Researcher: The target is a DUF2059 domain-containing protein from Bacteroidales.

Target sequence: MKKIMIMVVLTLFVWVGTKAQTTAPATQPSKEYVETLKKMMQISGADLSFKMVIPQLFAAIKQQLPNIPATDLDAMQKEIEGTALDDLVTLLAPVYEKQLTKADLEEIIKFYETPIGKKLAATQPMIMSMQVAQQWGSYIALKVQKMLQDKSLLPMQ

Starting minibinder sequence: SEEEEESEEEEESKEAISENSKFPFNQASKRIKIIRENGGINDDEQARIVIITLASAAAAALLLFFV

The two are predicted to dock like this:
């Protein structure tokens, strides 16, 4: 039962991607690069971010799909919480390697090991928010709308 | 007459800040409601769309935490 539901969720992720043309896999980064990237993401706040987001995902699934047994969802949540960072690092590593070397990642890790780096990692998930991003986008949209109205390129009001 | 609207507005602002990570899931719930109201989707298709929509909301929320 539990393995069947996990397979259904994973199959749905694959199905969404089947419309995209698959290319040959990018060159895989070294194990050392992947481990360094994981360490960088852990020390910069990824664990806190997952602790905030994954429970909300499963709470929303429970609310929207009440027929799924809660014990099965709790087991799925625990498995996802145990694998989420490794899965994300695997996807990001070839993308990161195009931009940042392992030595660059080690410099970032050194920063997060400082007292101010630790403070930033602990507070950054609270500072960066979708609500702030939406507020900023709304302010920009209003400014663009006013500029167009002032040039008679949009209706007033 | 006049109410203590300033206290309620301040409380709503604090709640909005505290719900920072919940925002993408709130938007996903709105989209799911629209999809359900359009009809013509069986239970298996609805469940699949709900899971994909909520997983996409989780991905969006995670991207906001990474610089």
């Amino acid at each position: 039962m539990k393995k069947i539901m996990i397979m259904v969720v994973l199959t749905l992720f694959v199905w969404v991607g089947t419309k995209a043309q698959t290319t040959a896999p990018a060159t895989q980064p070294s194990k050392e690069y992947v481990e360094t990237l994981k360490k960088m993401m852990q020390i910069s706040g990824a664990d806190l971010s997952f602790k905030m987001v994954i429970p909300q995902l499963f709470a929303a699934i429970k609310q929207q799909l009440p027929n799924i047994p809660a014990t099965d969802l709790d087991a799925m949540q625990k498995e996802i919480e145990g694998t989420a960072l490794d899965d994300l690092v695997t996807l990001l590593a070839p993308v990161y390697e195009k931009q940042l070397t392992k030595a660059d990642l080690e410099e970032i890790i050194k920063f997060y090991e400082t007292p101010i780096g630790k403070k930033l990692a602990a507070t950054q998930p609270m500072i960066m928010s979708m609500q702030v991003a939406q507020q900023w986008g709304s302010y920009i949209a209003l400014k663009v709308q006013k500029m167009l109205q002032d040039k008679s390129l949009l209706p007033m009001q | 007459s006049e109410e203590e609207e300033e206290s309620e507005e301040e409380e709503e602002s604090k709640e909005a800040i505290s719900e920072n990570s919940k925002f993408p899931f709130n938007q996903a719930s709105k989209r799911i409601k629209i999809i359900r109201e359009n009809g013509g989707i069986n239970d298996d298709e609805q469940a699949r769309i709900v899971i994909i929509t909520l997983a996409s909301a989780a991905a969006a929320a995670l991207l906001l935490f990474f610089v």

All structures and binding effects discussed here are computed predictions, not laboratory measurements.

In the first trial, the binder has leucine in place of Phe25 and isoleucine in place of Leu62. Is that good or bad for binding?

Modeller: Bad, by prediction, so the starting design remains the template, the best design so far. Phe25, in the binder's first helix, rests against target Val53, Gln56 and Leu57, while Leu62, in the second, meets target Ser49, Phe50 and Val53. The variant cannot be placed reliably, so its contacts are unknown, and neither substitution can be blamed alone.

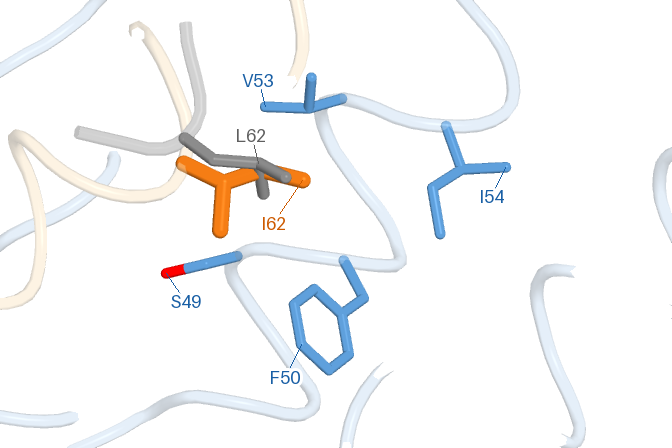
Isoleucine (orange) in place of binder Leu62 (gray), with target Ser49, Phe50, Val53 and Ile54 in blue. Here and below, any dashes link polar atoms that lie close in one sampled model; the text goes by what most predictions agree on, which may be fewer bonds.

Researcher: Is binding up, down or flat with aspartate in place of Ser29 and isoleucine in place of Phe65?

Modeller: Predicted binding is down, and neither is kept. Binder Ser29 only grazes target Gln64, whereas Phe65 lies against target Ser49, Val53 and Pro125. Losing the broad ring or adding a charge could be responsible, but no dependable complex emerges to show which.

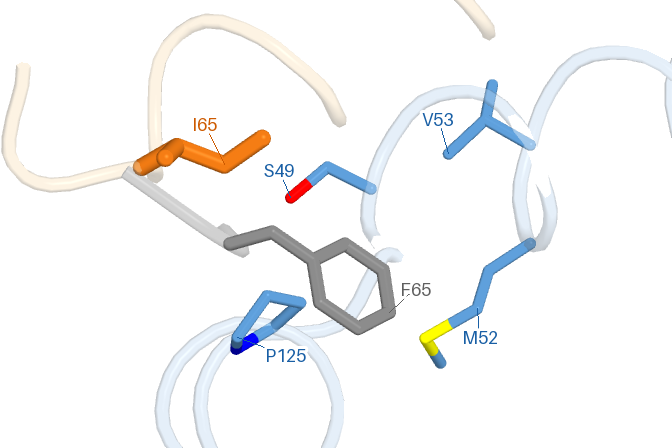
Isoleucine in place of binder Phe65, with target Ser49, Met52, Val53 and Pro125.

Researcher: What is expected of lysine in place of the binder's Ala60, relative to the template?

Modeller: Binding is likely improved, and this becomes the template. Neither side chain holds a lasting target contact from this second-helix position, so the effect appears indirect. The binder shifts, and its first helix gains contacts: Glu12 with target Met126, Lys14 with target Leu48, and a hydrogen bond from Ser13 to the backbone of target Ala122. In exchange, binder Asn20 leaves target Ser129, and binder Ser21 and Lys22 lose their hydrogen bonds to target Gln56.

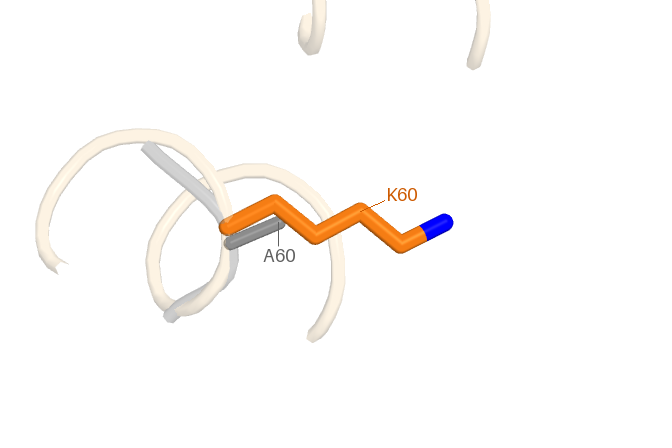
Lysine in place of binder Ala60, with no target residue close enough to draw.

Researcher: Are arginine in place of Lys33 and leucine in place of Ile51 good or bad for binding?

Modeller: Neither, as predicted binding is about the same, so the template stands. Binder position 33 stays free of the target with either basic residue. Ile51, in the second helix, touches target Val8, Thr11, Leu12 and Leu65, while leucine touches Ile61 and Leu65, plausibly an even trade of nonpolar surface. Binder Asn20 regains target Ser129, and binder Ser29 loses a hydrogen bond to target Gln64.

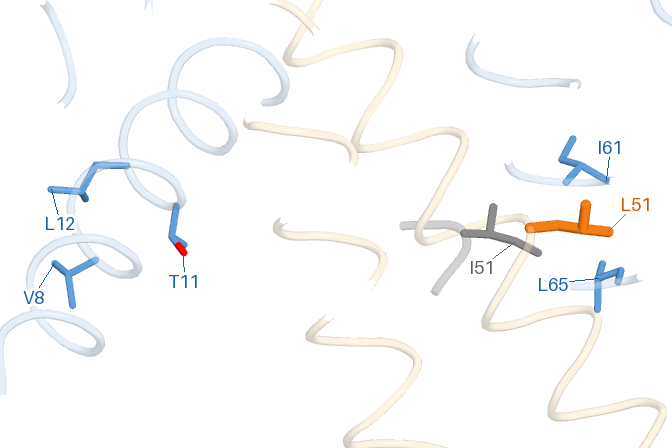
Leucine in place of binder Ile51, with target Val8, Thr11, Leu12, Ile61 and Leu65.

Researcher: Up, down or flat with isoleucine in place of Leu54?

Modeller: Sharply down in the prediction, so leucine stays. From the second helix, it fits against target Ala60, Ile61 and Gln64, and with isoleucine the binder finds no convincing placement. The two are equal in size, which points to shape: isoleucine branches nearer the backbone and may suit both this surface and the helix less well.

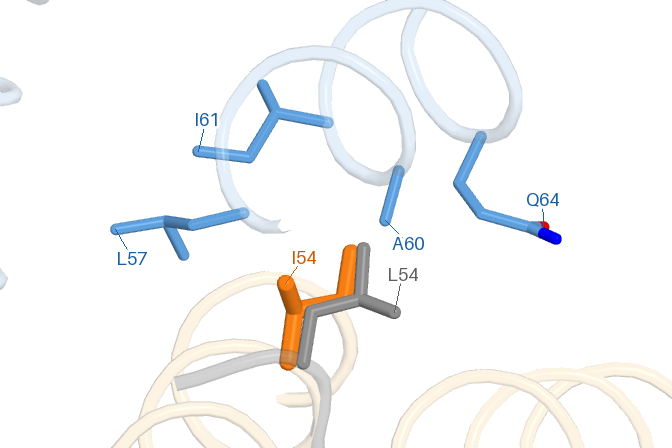
Isoleucine in place of binder Leu54, with target Leu57, Ala60, Ile61 and Gln64.

Researcher: How should histidine in place of Ala16 and glutamine in place of Ile52 compare with the template?

Modeller: Binding is likely much impaired, and both are dropped. Binder Ala16 sits against target Pro125 and Met126, contacts that histidine fails to keep, while position 52 has no stable partner before or after. The binder moves, and its Glu12, Ser13 and Lys14 lose their hold on target Met126, Ala122 and Leu48. Histidine may be too bulky here, though its effect is not isolated.

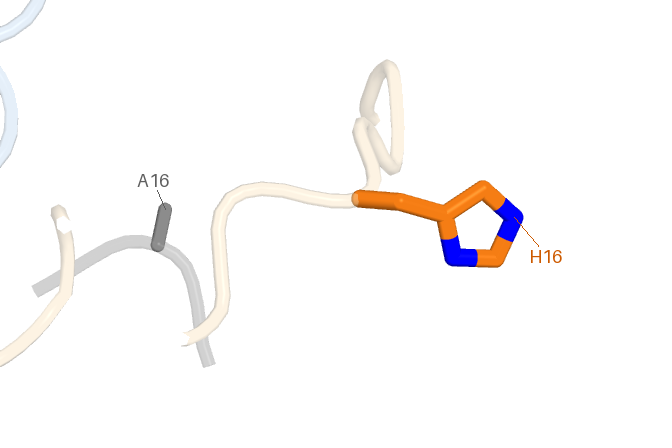
Histidine in place of binder Ala16, with the old binder laid onto the new pose and no target residue close enough to draw.

Researcher: Good or bad: glycine in place of Glu5 and alanine in place of Ser13?

Modeller: Neither good nor bad, as modelled, and the template is unchanged. Binder position 5 engages nothing either way. Alanine lacks the hydroxyl of Ser13, and the hydrogen bond to target Ala122 gives way to faint contacts, suggesting that this bond is dispensable. Elsewhere, binder Asn20 picks up target Ser129 and binder Phe25 loses target Val53.

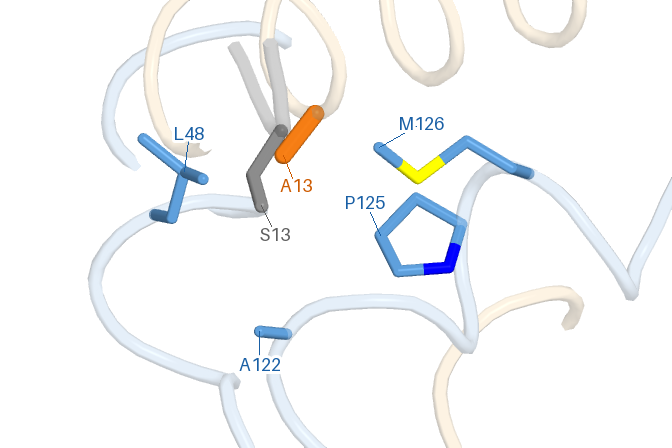
Alanine in place of binder Ser13, with target Leu48, Ala122, Pro125 and Met126.

Researcher: Does binding go up, down or stay flat with leucine in place of Ile51 and isoleucine in place of Leu62?

Modeller: Up, by prediction, and both enter the template. Binder Leu51 keeps target Val8, Leu12 and Leu65 and trades Thr11 for the more hydrophobic Ile61. Binder Ile62 keeps target Phe50 and Val53 but leaves the polar Ser49, and binder Asn20 gains target Ser129. Better nonpolar matching may explain the gain, but each substitution has appeared in another pairing without benefit, so neither earns the credit alone.

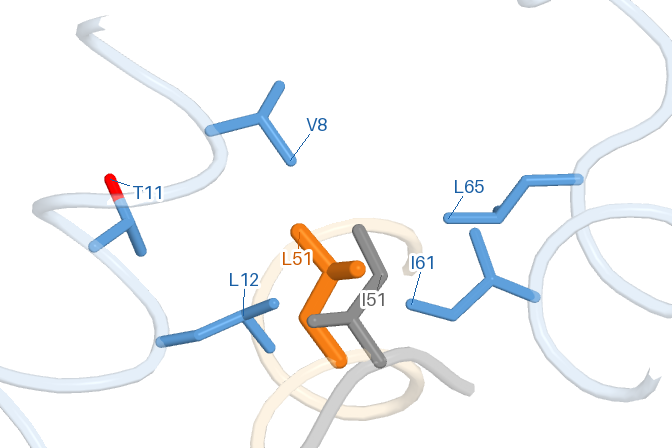
Leucine in place of binder Ile51, with target Val8, Thr11, Leu12, Ile61 and Leu65.

Researcher: What is the expected outcome of arginine in place of Lys22 and leucine in place of Phe25?

Modeller: Binding is likely impaired, so neither is adopted. Binder position 22 just brushes target Gln56 with either residue. Phe25 spans target Val53, Gln56, Leu57 and Ala60, but leucine reaches only Gln56. New hydrogen bonds to that glutamine from binder Ser18 and Ser21 apparently do not make up for the lost hydrophobic contact.

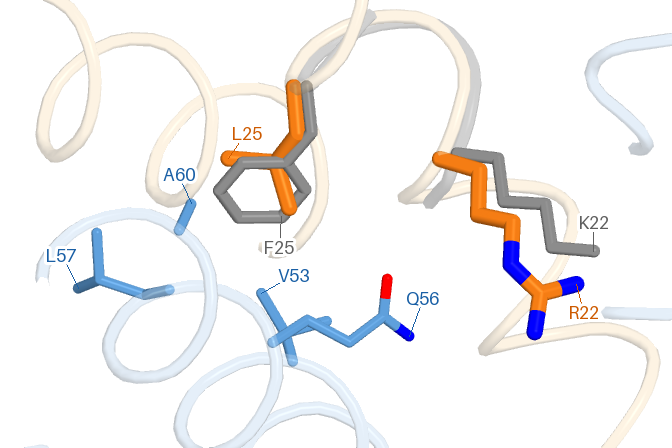
Leucine in place of binder Phe25 and arginine in place of Lys22, with target Val53, Gln56, Leu57 and Ala60.

Researcher: Is methionine in place of Ser56 good or bad for binding?

Modeller: Very bad, the prediction says, and serine stays. Neither residue makes a persistent target contact from this second-helix position, yet binder Glu12, Ser13 and Lys14 lose their partners. The local contacts do not explain this distant effect.

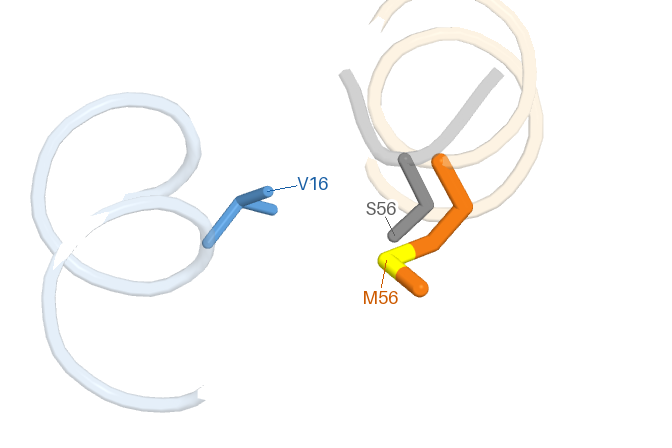
Methionine in place of binder Ser56, with target Val16.

Researcher: Up, down or flat with only leucine in place of Phe25?

Modeller: Modelled binding is down, so the template keeps phenylalanine. Leucine again holds target Gln56 and gives up Val53, Leu57 and Ala60. Binder Ser18 and Ser21 again bond to Gln56, while binder Asn20 loses its hydrogen bond to the backbone of target Met128. This trial isolates the substitution and suggests that the ring's reach across the target helix matters.

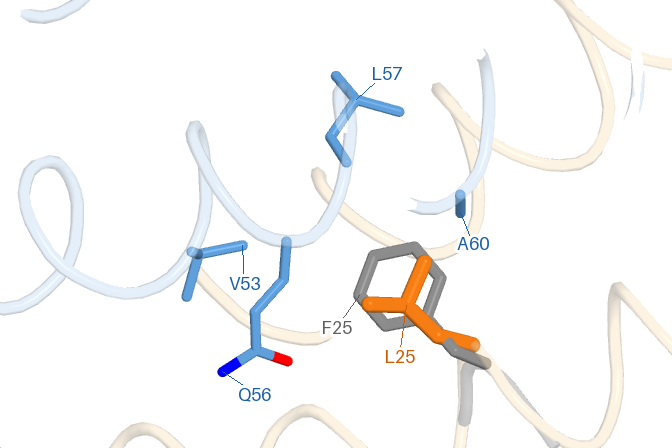
Leucine in place of binder Phe25, with target Val53, Gln56, Leu57 and Ala60.

Researcher: Relative to the template, what is expected from arginine in place of Lys22 and glutamine in place of Ile62?

Modeller: Likely weaker binding, and both are set aside. Binder position 22 still only skims target Gln56. Glutamine keeps target Phe50 and hydrogen-bonds to Ser49 but loses Val53, and a polar amide may be a poor match for that greasy patch. The first helix also rearranges its contacts: Ser13 and Ile17 meet target Met126, while the earlier contacts of binder residues 12 to 14 disappear.

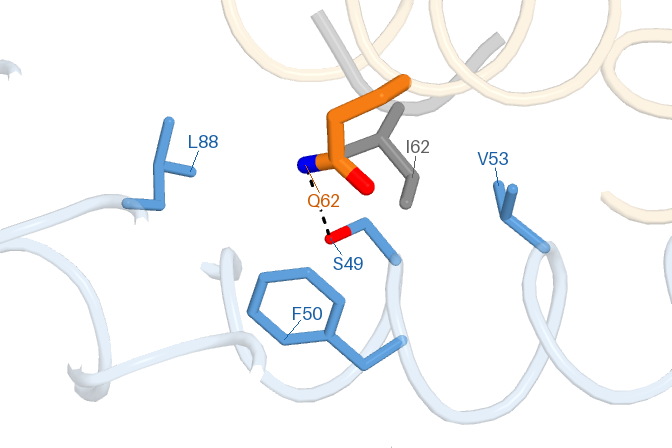
Glutamine in place of binder Ile62, with target Ser49, Phe50, Val53 and Leu88.

Researcher: Good or bad for binding: phenylalanine in place of Ile52?

Modeller: Predicted to be bad, so isoleucine is retained. In this template, binder Ile52 leans on target Trp15, while phenylalanine finds no regular partner, perhaps because its rigid ring cannot fit the same way. Binder Ser21 gains a hydrogen bond to target Gln56 without rescuing the design.

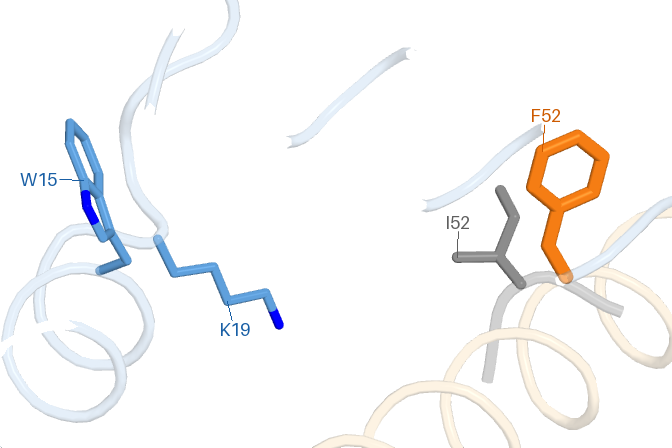
Phenylalanine in place of binder Ile52, with target Trp15 and Lys19.

Researcher: Is binding up, down or flat after asparagine in place of Phe23 and valine in place of Phe25?

Modeller: Far down, as computed, and both rings stay. Binder Phe23 covers target Met130, Gln131 and Gln134, and Phe25 covers the patch around target Leu57. The variant's position on the target is uncertain. Removing so much aromatic surface is a plausible cause, though each ring's share is unknown.

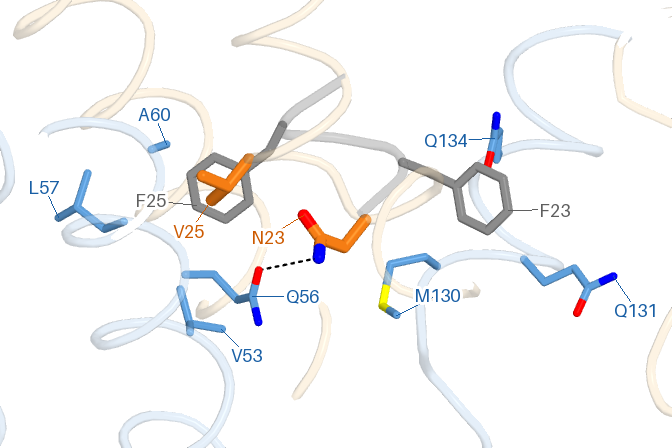
Asparagine in place of binder Phe23 and valine in place of Phe25, with target Val53, Gln56, Leu57, Ala60, Met130, Gln131 and Gln134.

Researcher: How are glutamine in place of Glu10 and threonine in place of Lys22 expected to fare?

Modeller: Binding is likely far below the template's, so neither carries forward. Binder Glu10 contacts target Leu48 and Lys22 grazes target Gln56, but neither replacement engages the target. The binder repositions, bringing its Ala47 onto target Leu65 and losing the contacts of its residues 12 to 14. Removing two charges might unsettle the first helix.

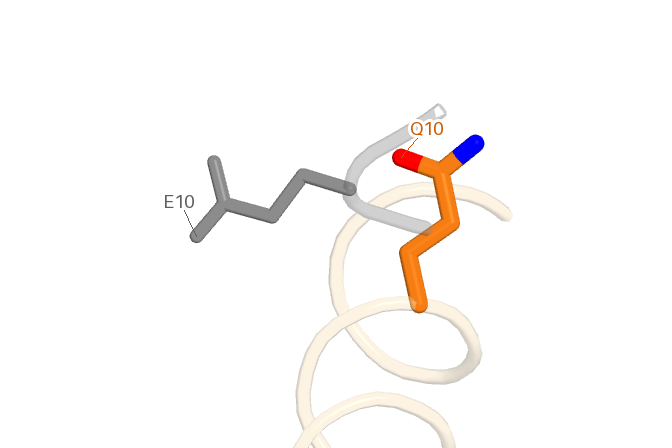
Glutamine in place of binder Glu10, with the old binder laid onto the new pose and no target residue close enough to draw.

Researcher: Are aspartate in place of Glu9 and leucine in place of Ile32 good or bad?

Modeller: Very bad for predicted binding, and the template holds. Aspartate loses Glu9's light touch on target Ala122 and Met126, while binder position 32 meets target Gln64 either way. Binder Ser21 and Lys22 gain hydrogen bonds to target Gln56, and binder Pro24 reaches target Met130, but binder residues 12 to 14 lose their contacts. Aspartate, shorter and less suited to helices, may contribute.

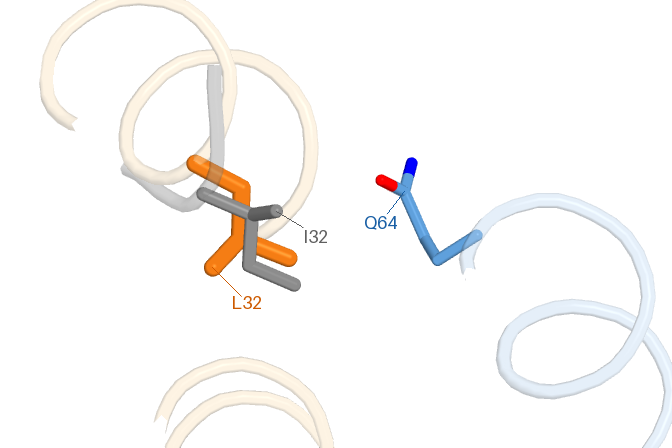
Leucine in place of binder Ile32, with target Gln64.

Researcher: Up, down or flat with asparagine in place of Lys22 and glutamine in place of Arg36?

Modeller: Steeply down, by prediction, so both are discarded. Binder Lys22 hardly reaches the target, but Arg36 hydrogen-bonds to both the backbone and side chain of target Gln64. The shorter, neutral glutamine may be unable to do the same, although the variant yields no trustworthy arrangement to inspect.

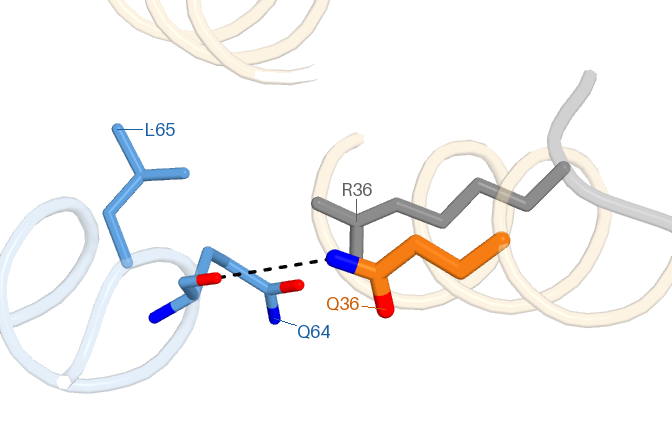
Glutamine in place of binder Arg36, with target Gln64 and Leu65.

Researcher: What is the outlook for proline in place of Ser18 and alanine in place of Ile52?

Modeller: Binding is likely greatly impaired, and the template stays. Binder Ser18 lightly touches target Met52 and Gln56, and Ile52 meets target Trp15. Neither replacement keeps those contacts, and the binder shifts, losing those of its residues 12 to 14 too. Proline may distort the first helix, and alanine may be too short to reach the tryptophan.

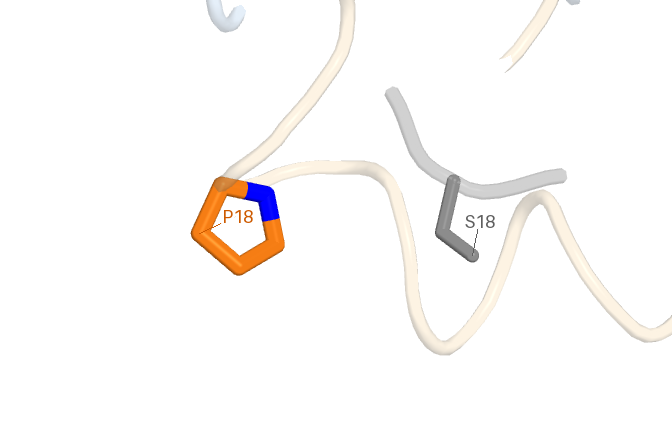
Proline in place of binder Ser18, with the old binder laid onto the new pose and no target residue close enough to draw.

Researcher: Good or bad for binding: methionine in place of Leu64 and tyrosine in place of Phe65?

Modeller: Good, according to the prediction, and both join the template. At the end of the second helix, methionine keeps target Met130 and adds Met128, while tyrosine keeps target Pro125 and adds Ser49. Binder Leu63, Phe66 and Val67 gain target Leu88, Leu92 and Met40 respectively, though binder Asn20 leaves target Ser129. A flexible nonpolar chain beside a polar-tipped ring may seat this end better, but their effects cannot be separated.

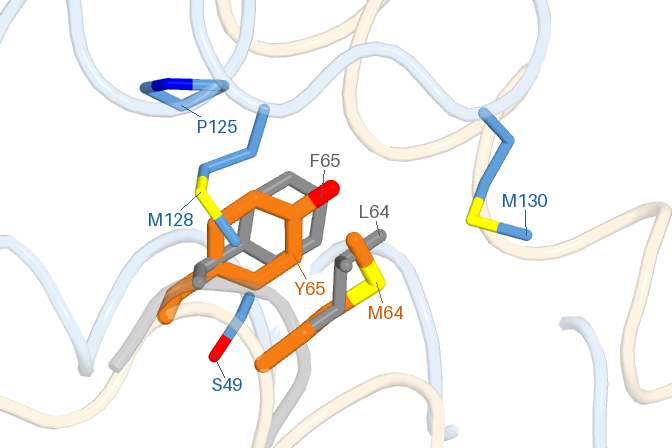
Methionine in place of binder Leu64 and tyrosine in place of Phe65, with target Ser49, Pro125, Met128 and Met130.

Researcher: Which design is best overall?

Modeller: This one, with a confidently modelled interface and far better predicted binding than the start. It carries lysine in place of Ala60, leucine in place of Ile51, isoleucine in place of Leu62, methionine in place of Leu64 and tyrosine in place of Phe65.

Final sequence: SEEEEESEEEEESKEAISENSKFPFNQASKRIKIIRENGGINDDEQARIVLITLASAAAKAILMYFV

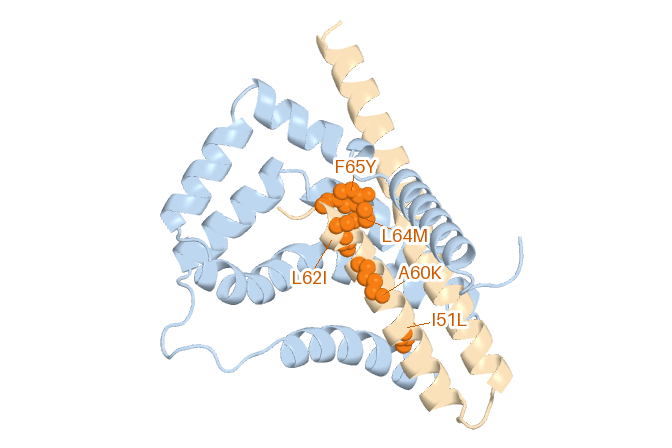
The whole final complex, with the target pale blue, the binder pale orange and side chains that differ from the start as orange spheres.

Researcher: What does this target want from a binder?

Modeller: The predictions favor a hydrophobic second helix with particular shapes: Leu51 and Leu54 around target Ile61, and Ile62 against target Phe50 and Val53. At its end, they favor Met64 and Tyr65 together against target Met128, Met130 and Pro125, followed by nonpolar Phe66 and Val67. Lys60 helps, apparently indirectly.

In the binder's first helix, they favor aromatic rings at 23 and 25, with the clearest evidence for Phe25. The best design also keeps a small Ala16 against target Pro125, Asn20 bonding to the nearby target backbone, and Arg36 bonding to target Gln64. Many poorer variants lose the contacts of binder residues 12 to 14, although the Ser13 hydrogen bond itself seems optional.

The predictions argue directly against leucine at binder position 25, phenylalanine at 52, isoleucine at 54 and methionine at 56. Paired substitutions also suggest avoiding bulk at 16, proline at 18 and a polar side chain at 62. Extra hydrogen bonds to target Gln56 do not appear to repay lost hydrophobic contact.